Q: The target is a DUF6924 domain-containing protein from Aureobasidium pullulans.

Target sequence: MASTSTKQLEDTLPLQDPRHGQFADTLGKQWPIYTLVAFDDQELQQLESDINKAEDSTGQSVLITTPNLSNRTLRDIYEHHIQHREKDDKIHPTLFIVADQKDYQTRGVLVIDLQVMTDTSQDVIGVLRCGSDDADLYCANLEIGNVDFIDYKEEEQRLWGGDNPYQTQRYFSKDPSLPAASDD

Starting minibinder: HRSPYTEYRVRMIKEFFRYRLSRIPEKNYAEAKALTDEYIEKVENAEADELEELFREYLKKIGKLRN

Structure prediction before any mutation:
């Protein structure tokens, strides 16, 4: 099956959902690693290792292989995650990692944050791309408030920007909100 | 001196450090406690732009004591 573009994956997620705003006391919970492409058992072990191997990794990122979600959508992962967090209180309820590329070592992975705060909204659903060796620390920094999600989007733009087809596009668009500036 | 946001970050970082210490095996606890106390003090005295690096440094050092 032809690979799905990053924009097509992002477009499957809702923009916001207030269900995610009720979670607190999440320190120490594990960040699931979900996969959208087929990996064999050895590749899955390598993926989990690569995500946790950096010296400054917490080791809290955990590979989830069931159900098999290969060749599905980010929406399918999102809906599974909601059910997963209800069944297992060790799972972080609003932060998780998605390996959407077979060549994640070059093309990175996605970090999904279900509780992004913007100037105008709460519980915005954010997607960013980062190196696989950065994902665990990114989740930790987001959880403790060292980094805002938008700061990581700016870093993504700097590292992955330009014509990179794997860059996420959600929330990079100029805000069209200025009524006078919108050409009317 | 510190913004409310920076005070929040400092509190969350210290809570995270204490959580990591609680997961350390008994054999390494004394060393991990000393390390954790050192980094809590550094974070309490840090400027906002130092917090991310201090967090990263702690993770590297405490990670060596996990096993």
């Amino acid at each position: 099956m032809a690979s799905t573009s990053t924009k097509q994956l992002e477009d499957t997620l809702p923009l916001q959902d207030p269900r995610h705003g009720q979670f607190a006391d999440t320190l120490g919970k594990q960040w699931p690693i979900y996969t959208l492409v087929a990996f064999d058992d050895q590749e899955l072990q390598q993926l989990e290792s690569d995500i946790n191997k950096a010296e400054d990794s917490t080791g809290q990122s955990v590979l989830i292989t069931t159900p098999n979600l290969s060749n599905r959508t980010l929406r399918d992962i999102y809906e599974h995650h909601i059910q997963h967090r209800e069944k297992d209180d060790k799972i972080h309820p609003t932060l998780f990692i998605v390996a959407d590329q077979k060549d994640y070592q070059t093309r990175g992975v996605l970090v999904i944050d279900l509780q992004v705060m913007t100037d105008t909204s709460q519980d915005v659903i954010g997607v960013l791309r980062c190196g696989s060796d950065d994902a665990d620390l990114y989740c930790a920094n987001l959880e403790i408030g060292n980094v805002d999600f938008i700061d990581y989007k700016e870093e993504e733009q700097r590292l992955w920007g330009g014509d990179n087809p794997y860059q996420t596009q959600r929330y990079f668009s100029k805000d069209p909100s200025l009524p006078a500036a919108s050409d009317d | 001196h510190r913004s409310p946001y920076t005070e929040y970050r400092v509190r969350m970082i210290k809570e995270f450090f204490r959580y990591r210490l609680s997961r350390i095996p008994e054999k390494n606890y004394a060393e991990a406690k000393a390390l954790t106390d050192e980094y809590i003090e550094k974070v309490e005295n840090a400027e906002a732009d130092e917090l991310e690096e201090l967090f990263r440094e702690y993770l590297k050092k405490i990670g060596k004591l996990r096993n």

A: All structures and binding outcomes here are computed predictions, and none comes from an assay.

Q: Do p.Arg9Lys, p.Phe16Val and p.Phe55Glu together make this binder stickier?

A: No, it is predicted to be far less sticky, with no reliable docking. Binder Arg9 originally hydrogen-bonds to target Gly145 and Asn146, while both phenylalanines rest against target Ile144. Shrinking one and charging the other probably spoils a hydrophobic core, though the three effects cannot be separated.

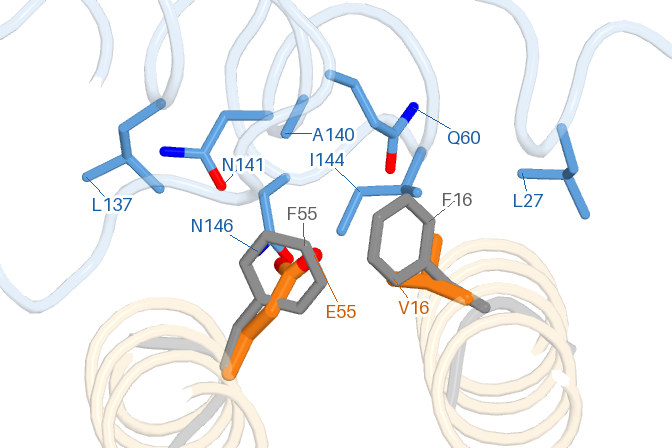
Mutations p.Phe55Glu and p.Phe16Val are overlaid on the earlier pose near target Leu137 and Ile144, with old side chains gray, new ones orange and target residues blue. These views use one predicted model apiece and draw its polar contacts as dashes; the text goes by what most predictions agree on, which may be fewer bonds.

Q: Is p.Tyr5Arg harmful or helpful to the complex?

A: Very helpful, by prediction. On the binder's first helix, arginine keeps tyrosine's hydrogen bond to the target's Gly145 backbone and replaces the one to Asp148 with a salt bridge. Pairing opposite charges likely explains the gain. This becomes the working design.

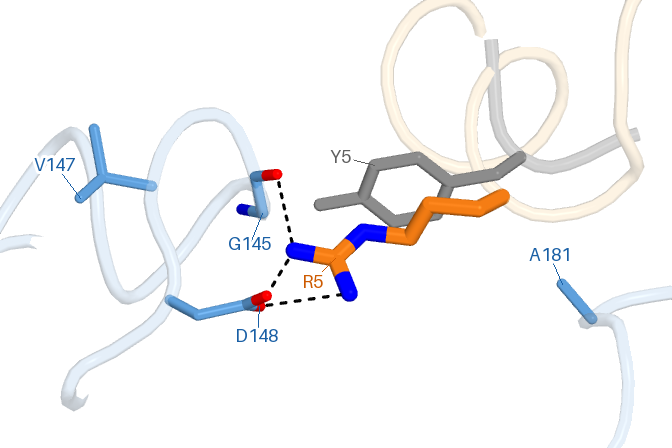
Mutation p.Tyr5Arg is shown with target Gly145 and Asp148.

Q: Does combining p.Met12Val and p.Phe55Val weaken or strengthen the association?

A: It greatly weakens the modelled association. Both valines still touch target Ile144, but position 55, on the binder's third helix, loses target Leu137, Ala140 and Asn141. Valine seems too small to cover that helical surface, although the change at 12 may contribute.

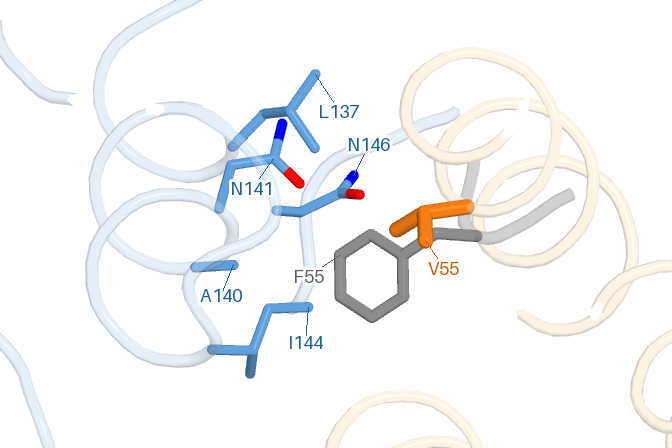
Mutation p.Phe55Val is shown with target Leu137, Ala140, Asn141 and Ile144.

Q: Does the p.Phe55Tyr variant bind less or more avidly than the working design?

A: Far less avidly, the prediction says, and its placement becomes uncertain. Only a hydroxyl is added, so the largely nonpolar site around target Leu137, Ala140 and Ile144 may lack room or a hydrogen-bonding partner for it.

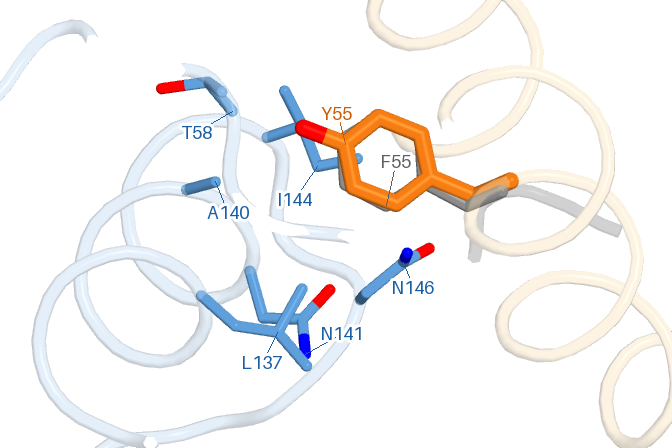
Mutation p.Phe55Tyr is shown with target Leu137, Ala140 and Ile144.

Q: Do p.Arg5Gln, p.Phe16Met and p.Phe55Ile make the binder stickier?

A: No, much less sticky in the model, which finds no convincing pose. Glutamine cannot form the salt bridge to target Asp148, and both rings against target Ile144 are gone. Any of these losses could matter.

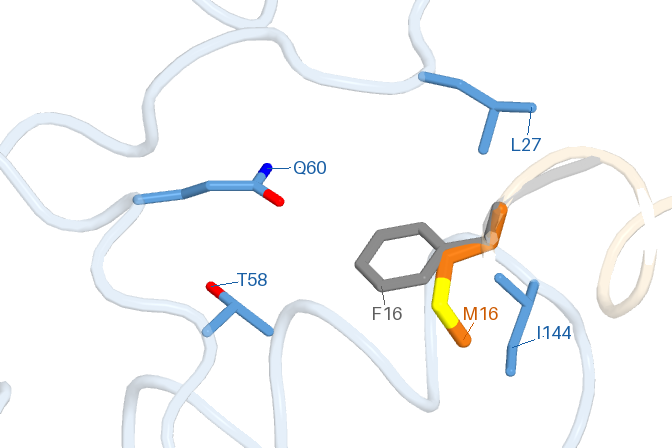
Mutation p.Phe16Met is overlaid on the earlier pose beside target Leu27, Thr58, Gln60 and Ile144.

Q: Are p.Met12Gln, p.Ile13Leu and p.Phe55Ile harmful or helpful?

A: Very harmful, as computed, leaving no dependable complex. All three original side chains touch target Ile144. Changing their shape or polarity together may disrupt the fit around it, but no single mutation can be blamed.

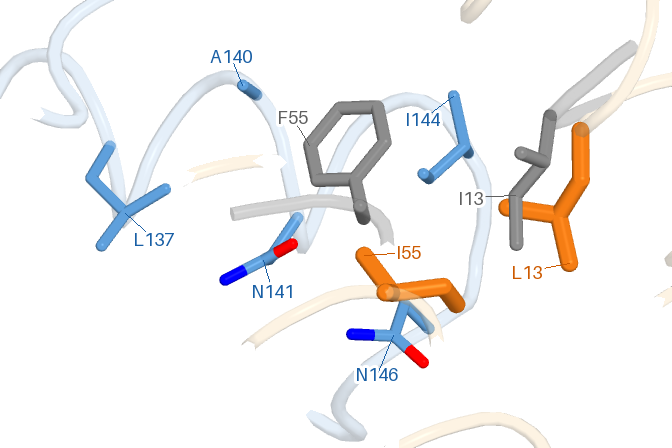
Mutations p.Phe55Ile and p.Ile13Leu are shown with target Leu137, Ala140 and Ile144.

Q: Does the variant with p.Arg9Tyr, p.Arg20Leu and p.Arg56Tyr weaken or strengthen the association?

A: It is expected to weaken it sharply, and docking is unresolved. The binder's Arg9 hydrogen-bonds to target Asn146, its Arg20 to the target's Thr58 backbone, and its Arg56 pairs with target Asp56. Removing these polar links and their positive charges together is plausibly too costly.

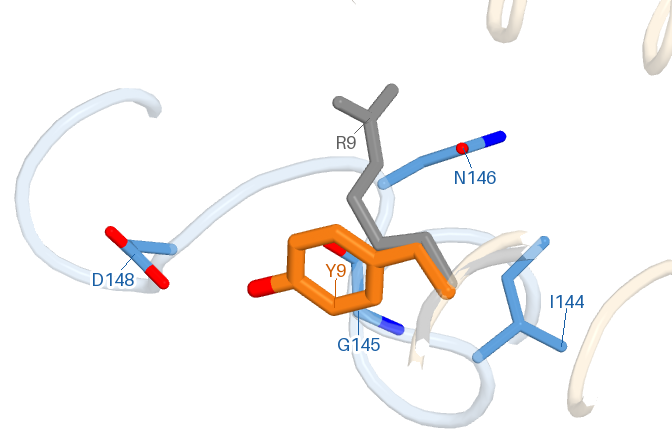
Mutation p.Arg9Tyr is overlaid on the earlier pose near target Gly145 and Asn146.

Q: With p.Phe16Lys, is binding less or more avid?

A: Predicted binding is far less avid, with no trustworthy pose. From the first helix, the binder's ring nestles among target Leu27, Thr58, Gln60 and Ile144. Lysine probably fails to fill that space while bringing a charge into it.

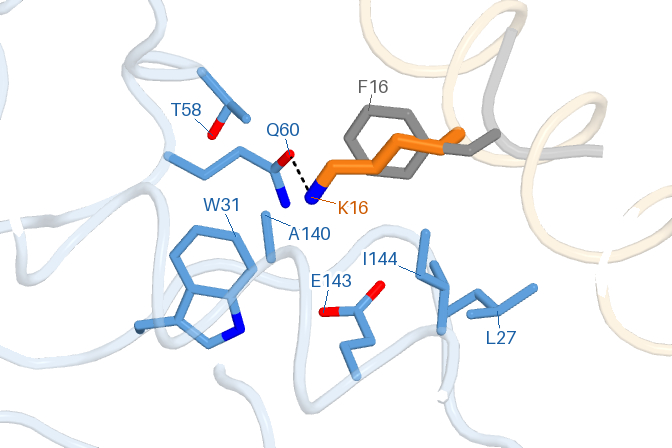
Mutation p.Phe16Lys is shown with target Leu27, Thr58, Gln60 and Ile144.

Q: Do p.Phe16Leu and p.Tyr19Leu make the binder stickier?

A: No, the model has it far less sticky. Binder Leu16 only grazes the target, position 19 shifts from target Gly28 to Leu27, and binder Phe55 loses target Leu137 and Asn141. Hydrophobicity alone seems insufficient at 16, although both mutations may share responsibility.

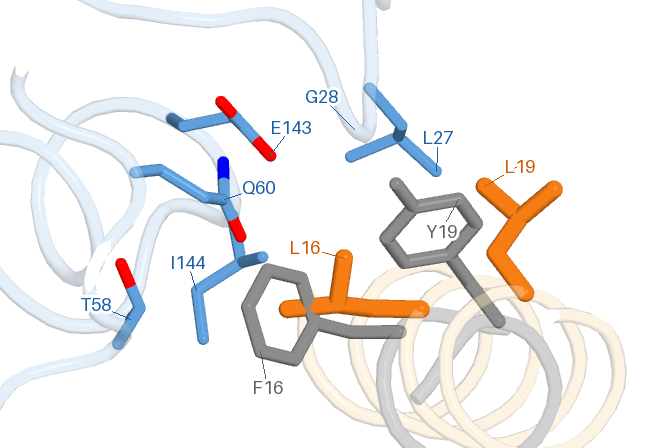
Mutations p.Phe16Leu and p.Tyr19Leu are shown with target Leu27, Gly28 and Ile144.

Q: Is pairing p.Phe16Thr with p.Arg56Gln harmful or helpful?

A: Strongly harmful in the prediction, which cannot place the binder confidently. Threonine offers much less surface to target Ile144 than the ring does, and glutamine gives up the salt bridge to target Asp56. Either could explain the decline.

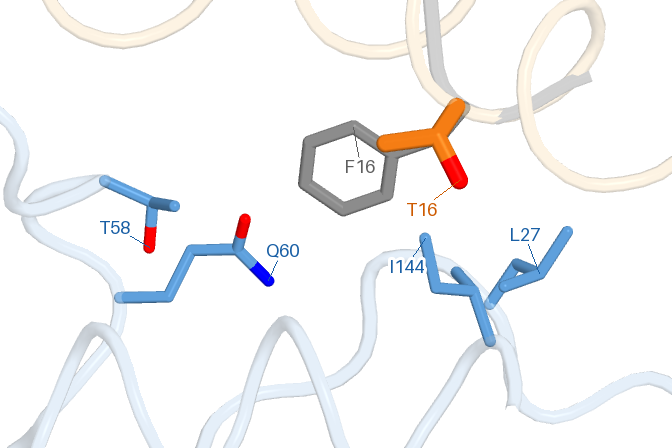
Mutation p.Phe16Thr is shown with target Leu27, Thr58, Gln60 and Ile144.

Q: Does p.Arg5Asn weaken or strengthen the association?

A: It weakens the computed association greatly. Arginine reaches target Gly145 and Asp148, whereas asparagine makes no lasting contact. This position apparently needs length and charge beyond simple polarity.

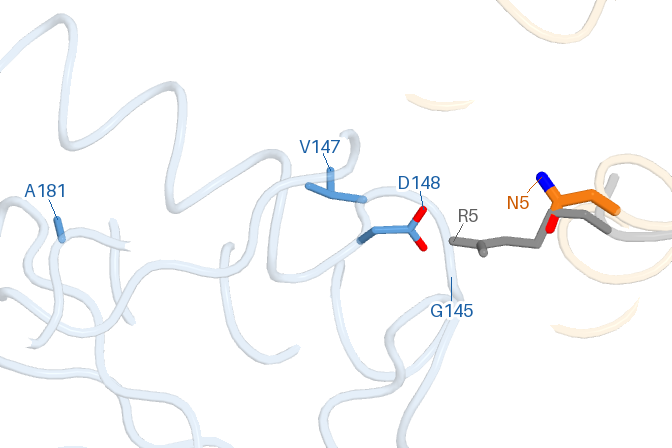
Mutation p.Arg5Asn is shown with target Gly145 and Asp148.

Q: Does the variant with p.Tyr8Met, p.Met12Arg and p.Lys60Arg bind less or more avidly?

A: More avidly, by prediction. Binder Arg12 keeps methionine's contact with target Ile144, touches Leu27 and forms a salt bridge with Asp25, as binder Arg11 now does too. Binder Arg60 adds a bridge to target Asp56, while position 8 stays marginal.

The added charge pairs may outweigh binder Phe55 losing target Leu137 and Asn141, though no mutation is isolated. All three enter the working design.

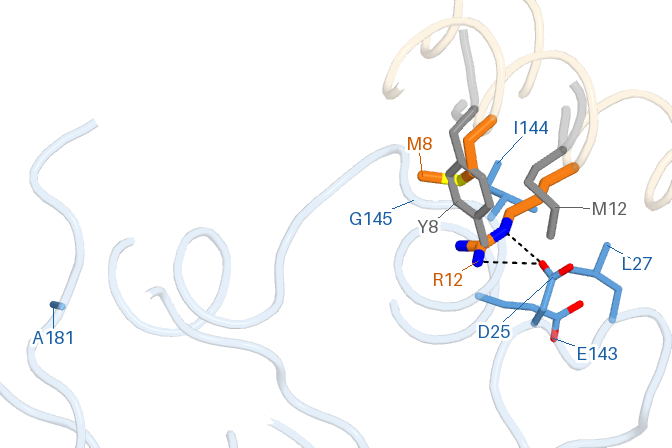
Mutations p.Met12Arg and p.Tyr8Met are shown with target Asp25, Leu27 and Ile144.

Q: Do p.Phe16Gln and p.Ala34Glu make the binder stickier?

A: No, far less sticky as modelled. Binder Phe16 by now lies against target Trp31, Thr58, Gln60, Ala140, Glu143 and Ile144, and glutamine trades all that packing for a hydrogen bond to Gln60. Position 34, on the binder's second helix, has no steady contact either way, so losing the ring is the likelier cause.

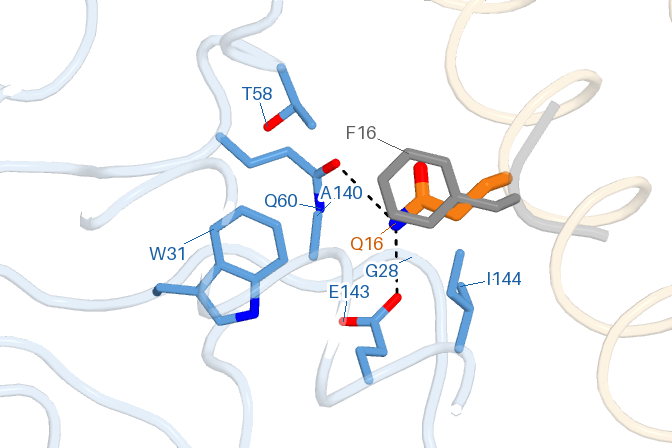
Mutation p.Phe16Gln is shown with target Trp31, Thr58, Gln60 and Ile144.

Q: Are p.Arg20Met and p.Arg60Lys harmful or helpful?

A: Helpful, according to the model, and both join the working design. Binder Met20 lies against target Thr58 and Gln60, where arginine made hydrogen bonds. Binder Lys60 still touches target Glu55 and Asp56, without the salt bridge.

Elsewhere, binder Tyr19 gains a hydrogen bond to target Gln60, binder Arg66 gains one to the target's Ser57 backbone, and binder Phe55 regains target Leu137. Better overall seating may offset the lost bonds, but neither mutation can take sole credit.

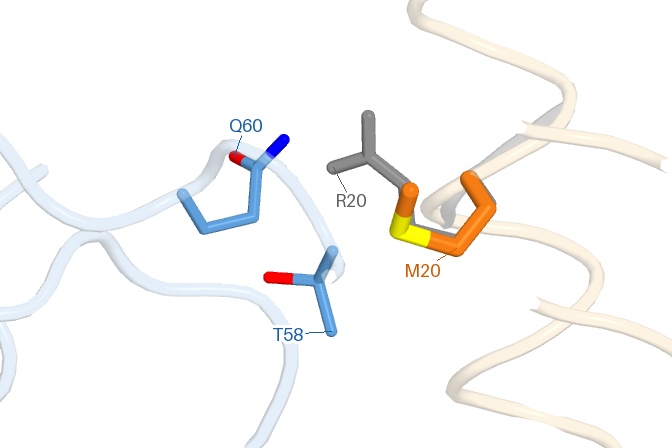
Mutation p.Arg20Met is shown with target Thr58 and Gln60.

Q: Does combining p.Arg5Tyr and p.Lys60Arg weaken or strengthen the association?

A: It weakens the predicted association. Binder Arg60 recovers its bridge to target Asp56, but Tyr5 loses hold of target Asp148, and binder Arg11 and Arg12 lose target Asp25. Position 5 is the likelier cause, given the earlier comparison of tyrosine with arginine there.

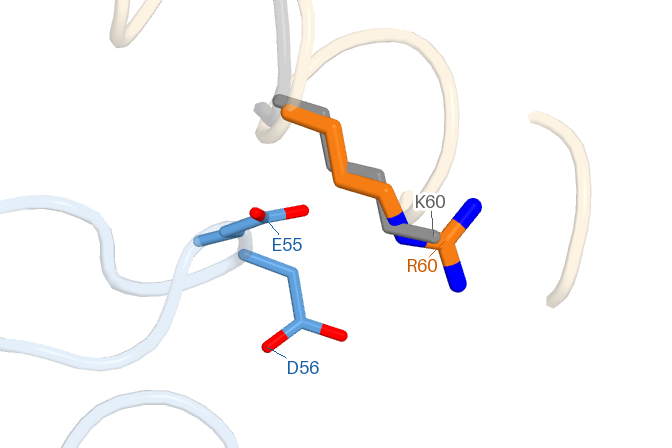
Mutation p.Lys60Arg is shown with target Glu55 and Asp56.

Q: Does the p.Glu52Gln variant bind less or more avidly?

A: About equally avidly, by prediction. Either side chain on the binder's third helix rests against target Asn146, suggesting that charge matters little here. The working design keeps Glu52.

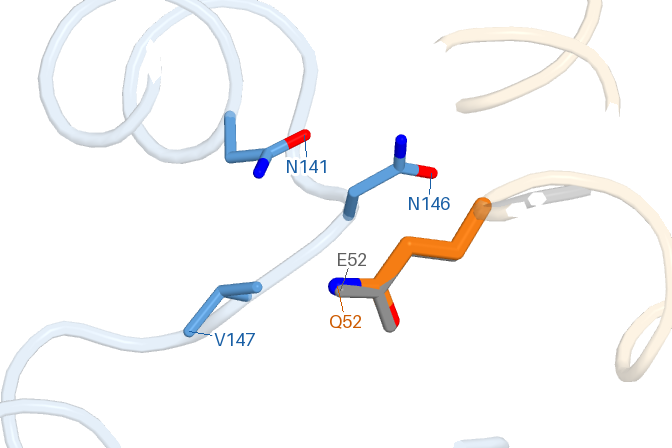
Mutation p.Glu52Gln is shown with target Asn141, Asn146 and Val147.

Q: Which design is best overall?

A: The one carrying p.Tyr5Arg, p.Tyr8Met, p.Met12Arg and p.Arg20Met, with position 60 back at lysine. It is predicted to bind far better than the starting design, in a confidently modelled pose.

Its sequence: HRSPRTEMRVRRIKEFFRYMLSRIPEKNYAEAKALTDEYIEKVENAEADELEELFREYLKKIGKLRN

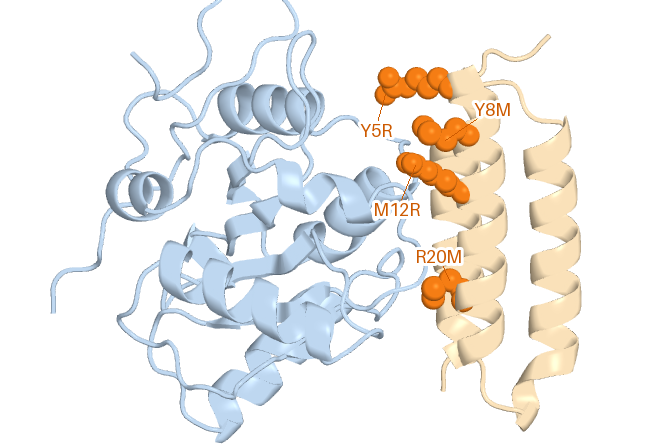
The final complex has the target in pale blue, the binder in pale orange and side chains that differ from the start as orange spheres.

Q: What does this target want from a binder?

A: The predictions favor a hydrophobic center around target Ile144, built from binder Phe16 and Phe55 with Ile13 alongside. Every variant replacing either phenylalanine fares far worse, even with tyrosine at 55.

Around that center, they favor long, positive side chains facing the target's aspartates: binder Arg5 for Asp148, Arg11 and Arg12 for Asp25, and Arg56 for Asp56. Position 5 has the clearest evidence, since the others change only in groups or not at all. The best design also keeps binder Arg9 at target Gly145 and Asn146, and binder Tyr19, Met20 and Arg66 along the target's loop from Ser57 to Gln60.

The predictions argue against smaller or more polar residues at binder positions 16 and 55, and against short, neutral ones at 5. An extra salt bridge is no guarantee of improvement, as lysine serves at binder position 60 without one.